Engineer: The target is a nuclear transport factor 2 family protein from Actinomycetota: MPMKWGVMELSDRYELTDLVGRLGRWLDEKQFDDARTVLTEDVEVRTAGGASRGVDVVAEQARRNHQVPTQHFITNPLIEVDGDRAAISANLLVVFAHEDGRRVLGEIYELEAARTADGWRISRVQARPIWEGTHV

The starting binder is a nanobody: QLQLVESGGGLVQAGGSMRLSCAASGSIIGFSMGWHRQAPGKQRELVAAILGSSTSYDDSVKGRFTISRDNTKNTVYLQMNSLKVEDTAVYYCARIFQTEFGDYDYWGQGTQVTVSS

A model of the two together, with the target as the first chain:
């Protein structure tokens, strides 16, 4: 009946919100050897030059690009659940703390997630750049 | 998605001047834009960058090259003065946006600059 599907969707929305937070923490805590805790095996990242696929490839790119302290602030998530798939759109403000200054990126994350045996995982990442800046 | 098209390259005598233009198919406001160059057999190197009113230059071109932008035309310029033979390269316009998962860099096709002695 429709009432039980409302409770299931709320549980999914809670878990997906938590997943978004875990993604940001995974990046900030540099847990790149534990990528399967947040990403699917076949995760796809779309960039200007095309797409990269596979959790190990994606994690290695993230490692290369996170060699300084960072803070990811992922806010205002909009979540659409469709069975075992979900689409998530969120604001990202990320700060890279270089020794001689701060690099700040304004982005929109366009994410897809898939339900796995171990819970929801991110299956697609596309960042849509909005702006960047520096701050001393 | 974003297209960048360079123009203004060619052959010039040492000591001469040349201006490169880079037309963007969309807004460049809020983004760092740059000129890079690649000489034969060498790695591509950053020459100049602009973000808002802030500019930066490689030491080899400082005082000789000037980067500027016209946001109403979505265009970035590189004014090159006092050109030297070692400035010979393919010059690329770029919007560099490196993120936590990969690069969202957009590059132009490049324009050849050849400085003859």
């Amino acid at each position: 009946m429709p009432m039980k599907w409302g409770v299931m969707e709320l549980s999914d929305r809670y878990e997906l919100t938590d997943l978004v937070g875990r993604l940001g923490r995974w990046l900030d805590e540099k847990q790149f050897d534990d990528a399967r805790t947040v990403l699917t095996e076949d995760v796809e990242v779309r960039t200007a030059g095309g797409a990269s696929r596979g959790v190990d490839v994606v994690a290695e790119q993230a490692r290369r690009n996170h060699q300084v302290p960072t803070q990811h602030f992922i806010t205002n998530p909009l979540i659409e659940v469709d069975g075992d798939r979900a689409a998530i759109s969120a604001n990202l403000l990320v700060v890279f703390a270089h020794e001689d200054g701060r690099r700040v990126l304004g982005e929109i994350y366009e994410l897809e997630a898939a339900r796995t045996a171990d819970g929801w995982r991110i299956s697609r990442v596309q960042a849509r750049p909005i702006w960047e800046g520096t701050h001393v | 998605q974003l297209q960048l098209v360079e123009s203004g390259g060619g052959l010039v005598q040492a000591g001469g001047s040349m201006r490169l233009s880079c037309a963007a198919s969309g807004s460049i406001i809020g983004f760092s834009m740059g000129w890079h160059r690649q000489a034969p057999g060498k790695q591509r190197e950053l020459v100049a960058a602009i973000l808002g009113s802030s500019t930066s230059y490689d030491d080899s071109v400082k005082g000789r090259f000037t980067i500027s932008r016209d946001n109403t035309k979505n265009t970035v310029y590189l004014q090159m003065n006092s050109l030297k033979v070692e400035d010979t390269a393919v010059y690329y316009c770029a919007r560099i946006f490196q993120t936590e998962f990969g690069d969202y860099d957009y590059w132009g096709q490049g324009t050849q600059v050849t400085v003859s002695s």

Where do they meet?

Analyst: All structures and binding effects here are predictions, since none of these binders has been made or assayed. Numbering runs sequentially along each chain, without an antibody scheme. The nanobody's CDR3 lies across target helices and strands, meeting a hydrophobic patch around L27, V45, V58 and V125 and a polar cluster of H66, H72 and Y109. CDR1 and CDR2 meet the target strand around P129 to E132.

Engineer: Binder E100 rests against the target's H66 and H72 and hydrogen-bonds to Y109, but sits near the like-charged E107. What does E100->N do?

Analyst: It is predicted to destabilize the complex greatly, and no reliable pose emerges. Losing the carboxylate may cost more at the histidines than it saves in repulsion.

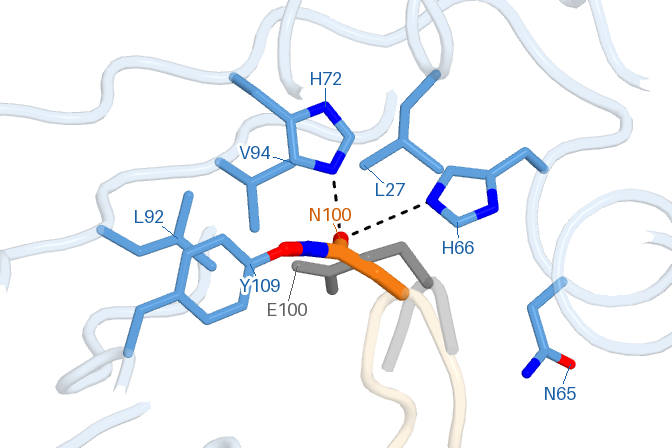
E100->N, with the old side chain gray, the new one orange, and target residues including H66, H72 and Y109 blue. Here and below, any dashes link polar atoms that lie close in one sampled model; some don't hold up in repeat predictions, and the text doesn't count them.

Engineer: And a hydrophobic residue against that same cluster, E100->I?

Analyst: Again a large destabilization is predicted, with no dependable placement. Isoleucine's side chain cannot hydrogen-bond, which probably suits these polar neighbors poorly.

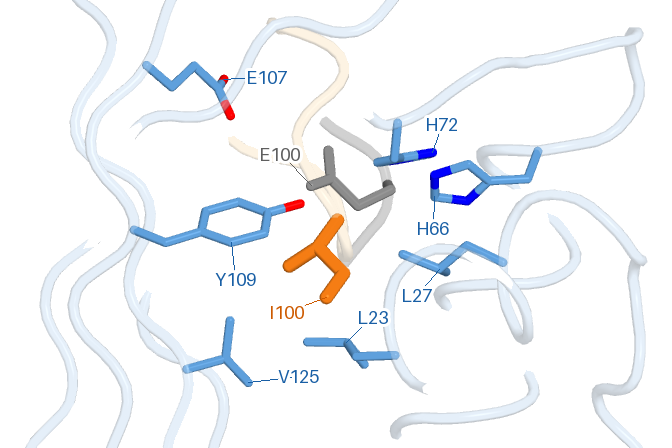
E100->I beside target H66, H72, E107 and Y109.

Engineer: What about F97->Y/D103->Y? Binder F97 contacts target L105, E107, P129, W131 and E132, while binder D103 grazes target T47 and A48.

Analyst: The pair is predicted to destabilize the complex. The pose is uncertain, and the added bulk of either tyrosine could be responsible.

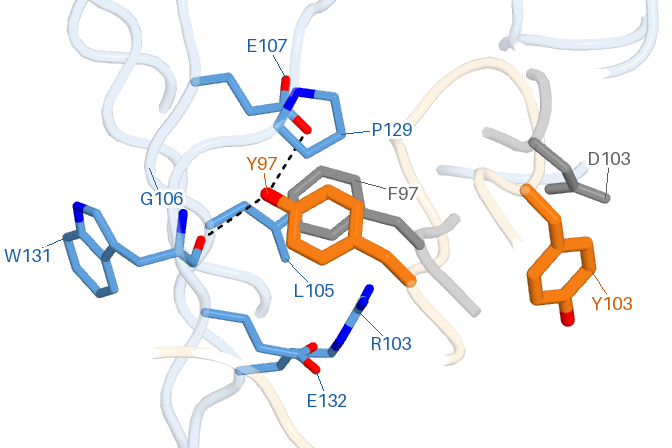
F97->Y/D103->Y with target L105, E107, P129 and W131.

Engineer: In CDR1, F31 lies against target P129 and I130. How does F31->W fare?

Analyst: It is predicted to destabilize the complex severely. The new contacts cannot be trusted, but the larger ring may not fit against this strand.

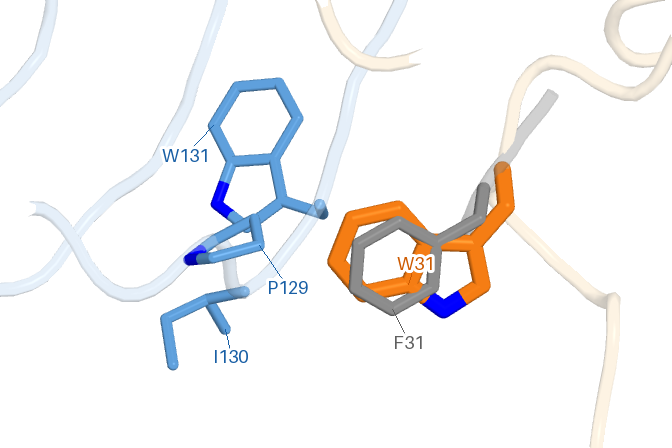
F31->W beside target P129, I130 and W131.

Engineer: E100->D shortens the side chain facing target H66, H72 and Y109. What happens?

Analyst: This is predicted to stabilize the complex, and it becomes the working design. D100 keeps the hydrogen bond to target Y109 and adds bonds to both histidines and, through its backbone, to N65. Binder Q98 also gains a bond to that asparagine. Target E107 remains close, so the likely benefit is a better-placed carboxylate.

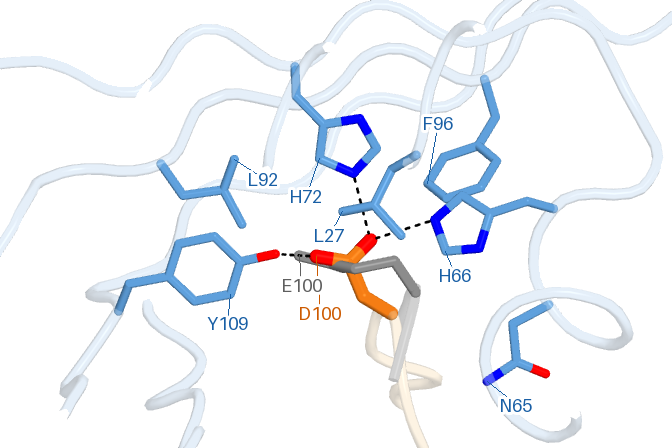
E100->D among target N65, H66, H72 and Y109.

Engineer: In CDR2, L51 now leans on target E132 and G133. What of L51->T?

Analyst: A strong destabilization is predicted, leaving the binder's position unresolved. Threonine may be too short and polar to cover that stretch.

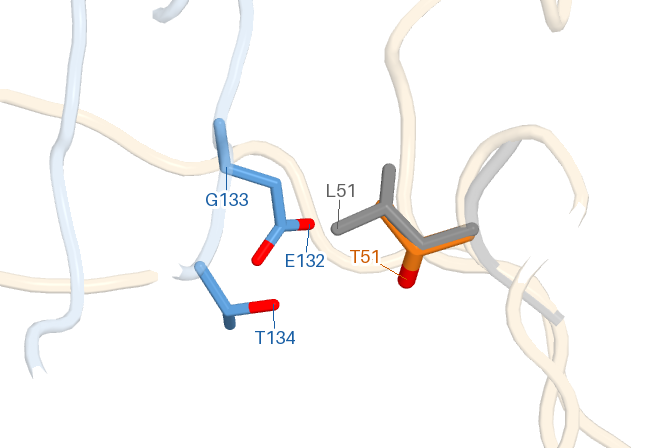
L51->T, overlaid on the earlier pose, with target E132, G133 and T134.

Engineer: Consider G30->Y/F97->T. Binder G30 makes a backbone hydrogen bond with target E132, and binder F97 touches target L105, E107, P129 and E132.

Analyst: Together they are predicted to stabilize the complex, so both join the working design. Y30 keeps the backbone bond and adds contact with target W131, while T97 retains only the target's P129 and E132. A few other CDR3 contacts disappear. The new aromatic packing may outweigh those losses, but neither mutation can be credited alone.

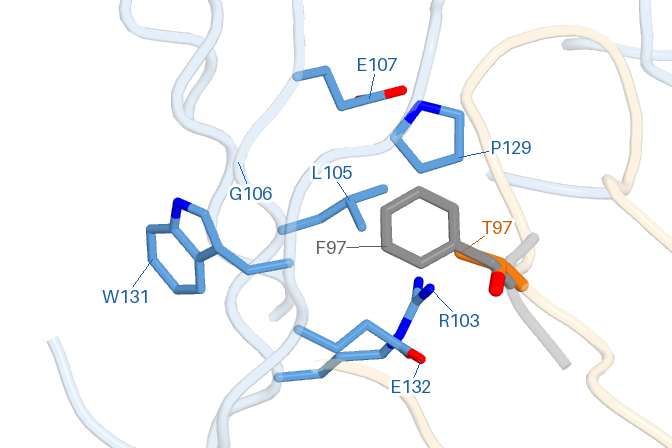
The F97->T mutation with target L105, P129, W131 and E132.

Engineer: And I96->Y/T97->K? Binder I96 only brushes target E132, while its neighbor T97 rests on target P129 and E132.

Analyst: That design is predicted to destabilize the complex greatly and has no credible pose. Lysine's length or charge, or tyrosine's bulk, might disturb the start of CDR3.

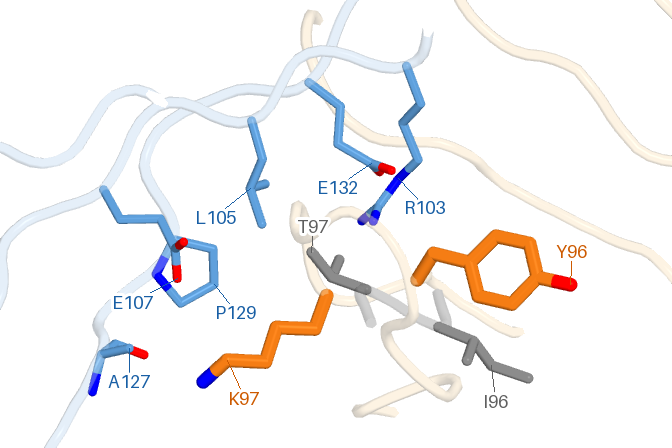
I96->Y/T97->K, overlaid on the earlier pose, with target R103, E107, P129 and E132.

Engineer: R95->F/T97->H replaces the same threonine along with binder R95, which just reaches target P129. How does it compare?

Analyst: The prediction is a much less stable complex, with no settled geometry. R95 might support the loop's shape, or histidine might fit poorly. The pair cannot distinguish these explanations.

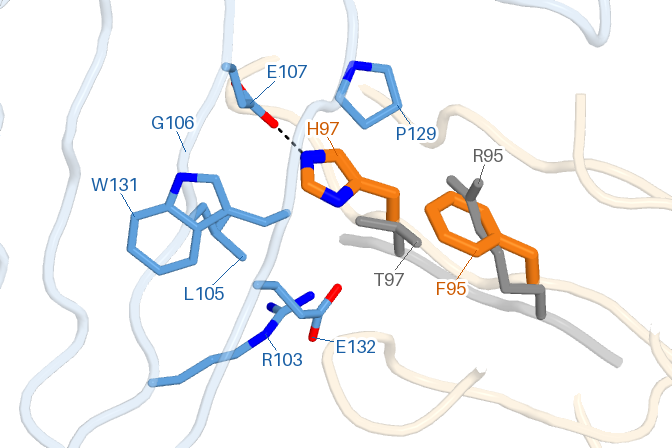
R95->F/T97->H with target L105, P129, W131 and E132.

Engineer: What about Q98->R/D100->E? Binder Q98 hydrogen-bonds to target N65 and, by its backbone, R103. Binder D100 bonds to the polar cluster.

Analyst: Predicted stability is about unchanged, and the working design stays. R98 keeps the backbone bond and touches target N65 without bonding to it. E100 bonds only to H72 in the cluster but adds contact with target L27, and binder Y104 gains a bond to the backbone of target R46. Gains and losses may cancel, so aspartate's advantage could depend on its surroundings.

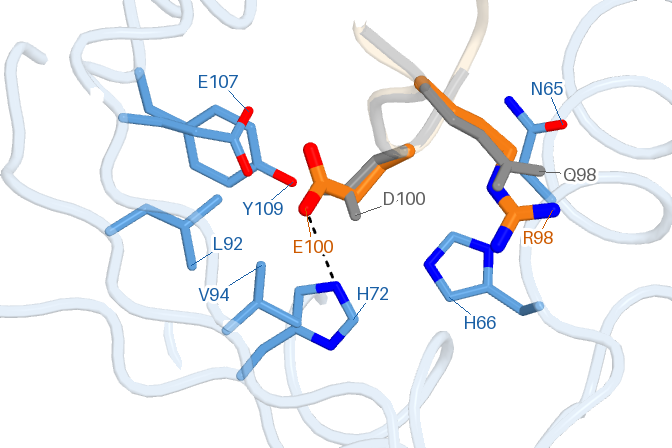
Q98->R/D100->E with target N65, H66, H72 and Y109.

Engineer: Binder F101 nestles among target W26, L27, V45, V58, A62 and V125, and binder G102 skims target T47 and N65. What does F101->E/G102->S do?

Analyst: It is predicted to destabilize the complex sharply, and no pose is convincing. Putting a charge into a hydrophobic patch is the likely cost, though losing glycine's flexibility could contribute.

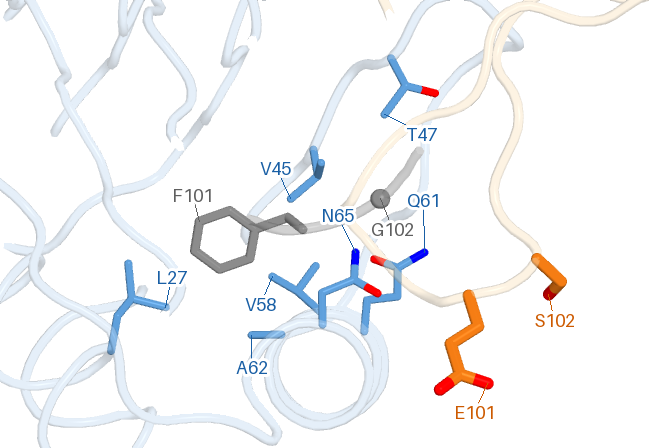
F101->E/G102->S, overlaid on the earlier pose, with target L27, V45, V58 and A62.

Engineer: And R95->W/I96->R, where the old residues have only glancing contact with target P129 and E132?

Analyst: A large destabilization is predicted, without a reliable structure. Such faint contacts do not explain it, though the conformation of CDR3 may be affected.

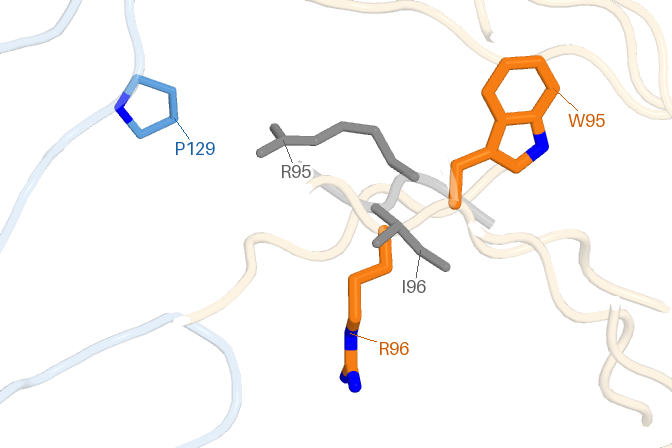
R95->W/I96->R with target P129.

Engineer: Suppose I96->A alone trims that isoleucine near target E132?

Analyst: It is predicted to leave stability roughly the same and is not carried forward. The pose shifts, with A96 grazing target N65. Binder Y30 trades target W131 and E132 for target H98, G101 and R103, and binder F31 loses target P129. The new contacts may compensate for the old.

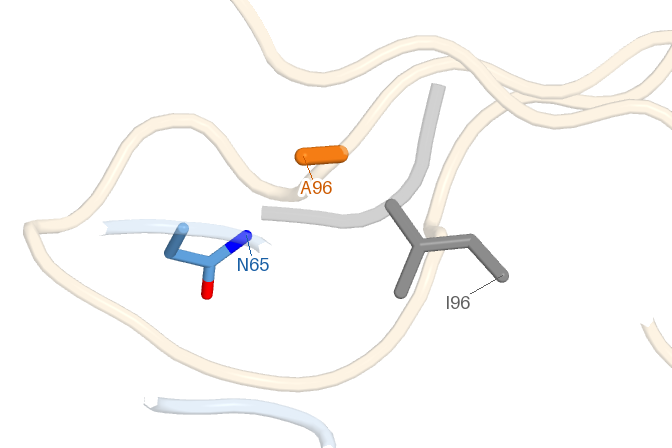
I96->A, with the old binder overlaid on the new pose, near target N65.

Engineer: Binder D103 sits at the fringe, lightly touching target T47 and N65. What of D103->S?

Analyst: It is predicted to stabilize the complex and enters the working design. S103 still only skims target T47. The backbone of binder G102 gains a hydrogen bond to target N65, while binder Q98 loses its own. Direct contacts explain little, but a small neutral residue may let the loop settle better.

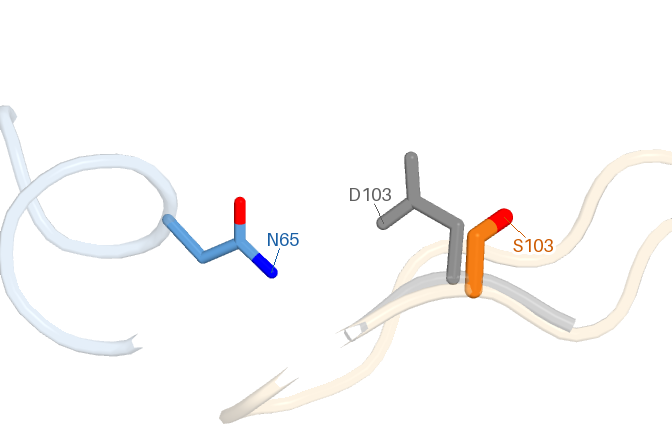
D103->S near target N65.

Engineer: How about S32->T/R95->L? The backbone of binder S32 bonds to target E132, and binder R95 is marginally in contact with target P129.

Analyst: The complex is predicted to be strongly destabilized. T32 loses that bond and merely brushes target R64 and N65, L95 has no consistent contact, and binder F31, T97 and T99 lose packing. Each design replacing R95 has fared badly, suggesting a structural role, though always with another mutation present.

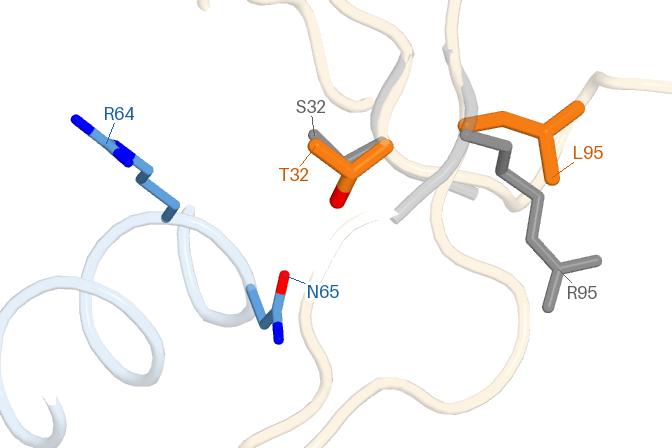
S32->T/R95->L, with the old binder overlaid on the new pose, near target R64 and N65.

Engineer: Binder T99 touches target P129 and bonds through its backbone to target N65. What does T99->S change?

Analyst: It is predicted to destabilize the complex. S99 keeps the backbone bond and gains a hydrogen bond to target E107, but leaves P129, and neighboring contacts rearrange. Packing by threonine's methyl group may be worth more than the added bond.

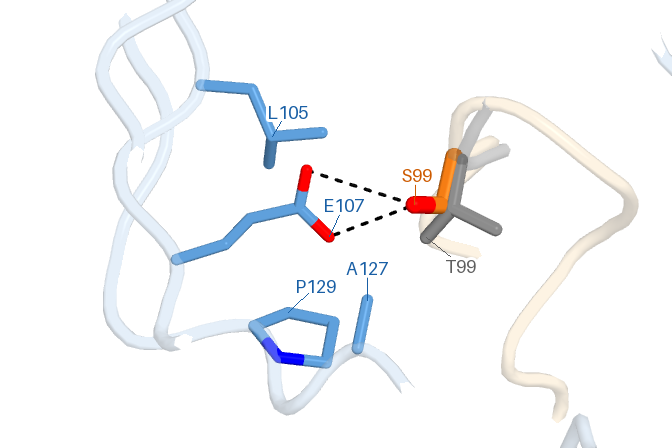
T99->S with target L105, E107, A127 and P129.

Engineer: Binder F31 now spans target P129 through E132. What happens with F31->Y?

Analyst: The prediction is a major destabilization. Y31 hydrogen-bonds to the backbone of target I130 but packs against that residue alone, and binder S32 and T97 lose their hold on target E132. As with tryptophan, the site seems to have little room beyond phenylalanine.

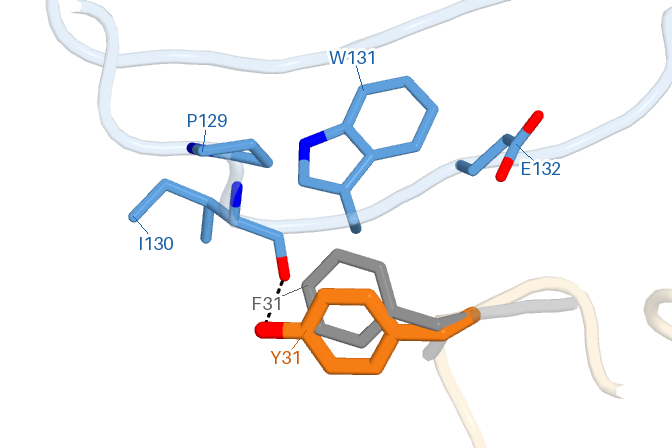
F31->Y beside target P129, I130, W131 and E132.

Engineer: And F101->T, replacing the ring in the target's hydrophobic patch?

Analyst: That is predicted to destabilize the complex. T101 reaches only target V45 and A127, and several nearby CDR3 contacts are lost. Threonine is probably too small to fill the space.

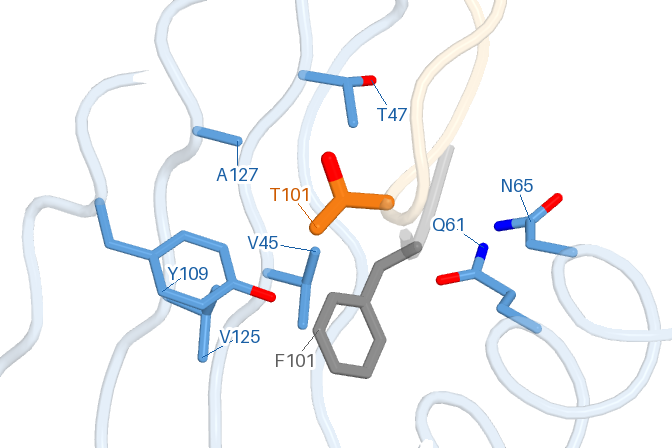
F101->T with target V45, T47, V125 and A127.

Engineer: Which design comes out best overall?

Analyst: The working design with G30->Y/F97->T/E100->D/D103->S. It is predicted to form a far more stable complex than the start, with a confidently modelled interface. Its sequence is: QLQLVESGGGLVQAGGSMRLSCAASGSIIYFSMGWHRQAPGKQRELVAAILGSSTSYDDSVKGRFTISRDNTKNTVYLQMNSLKVEDTAVYYCARITQTDFGSYDYWGQGTQVTVSS

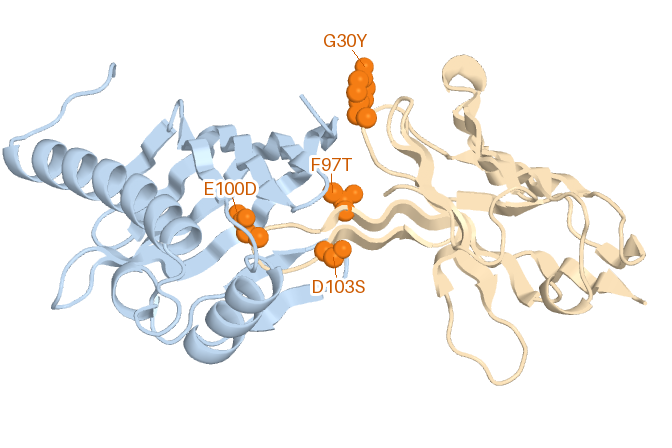
The whole final complex, with the target pale blue, the binder pale orange, and side chains that differ from the start as orange spheres.

Engineer: So what does this target want from a binder?

Analyst: In CDR3, the predictions favor a carboxylate at 100, preferably aspartate, for target H66, H72 and Y109, next to a large hydrophobic ring at 101. Along the target strand from P129 to T134, they favor the binder's phenylalanine at 31, leucine at 51, threonine at 99, and tyrosine at 30 paired with threonine at 97. Backbone hydrogen bonds to target E132 and N65 accompany that packing. Small, neutral serine suits binder position 103, and 96 tolerates alanine. Binder Y104 and Y106 also make contact, but no design varies them.

The predictions argue against neutralizing binder position 100, enlarging 31, or shrinking 51, 99 or 101. With less certainty, because those mutations come in pairs, they also disfavor charging 101 or replacing R95.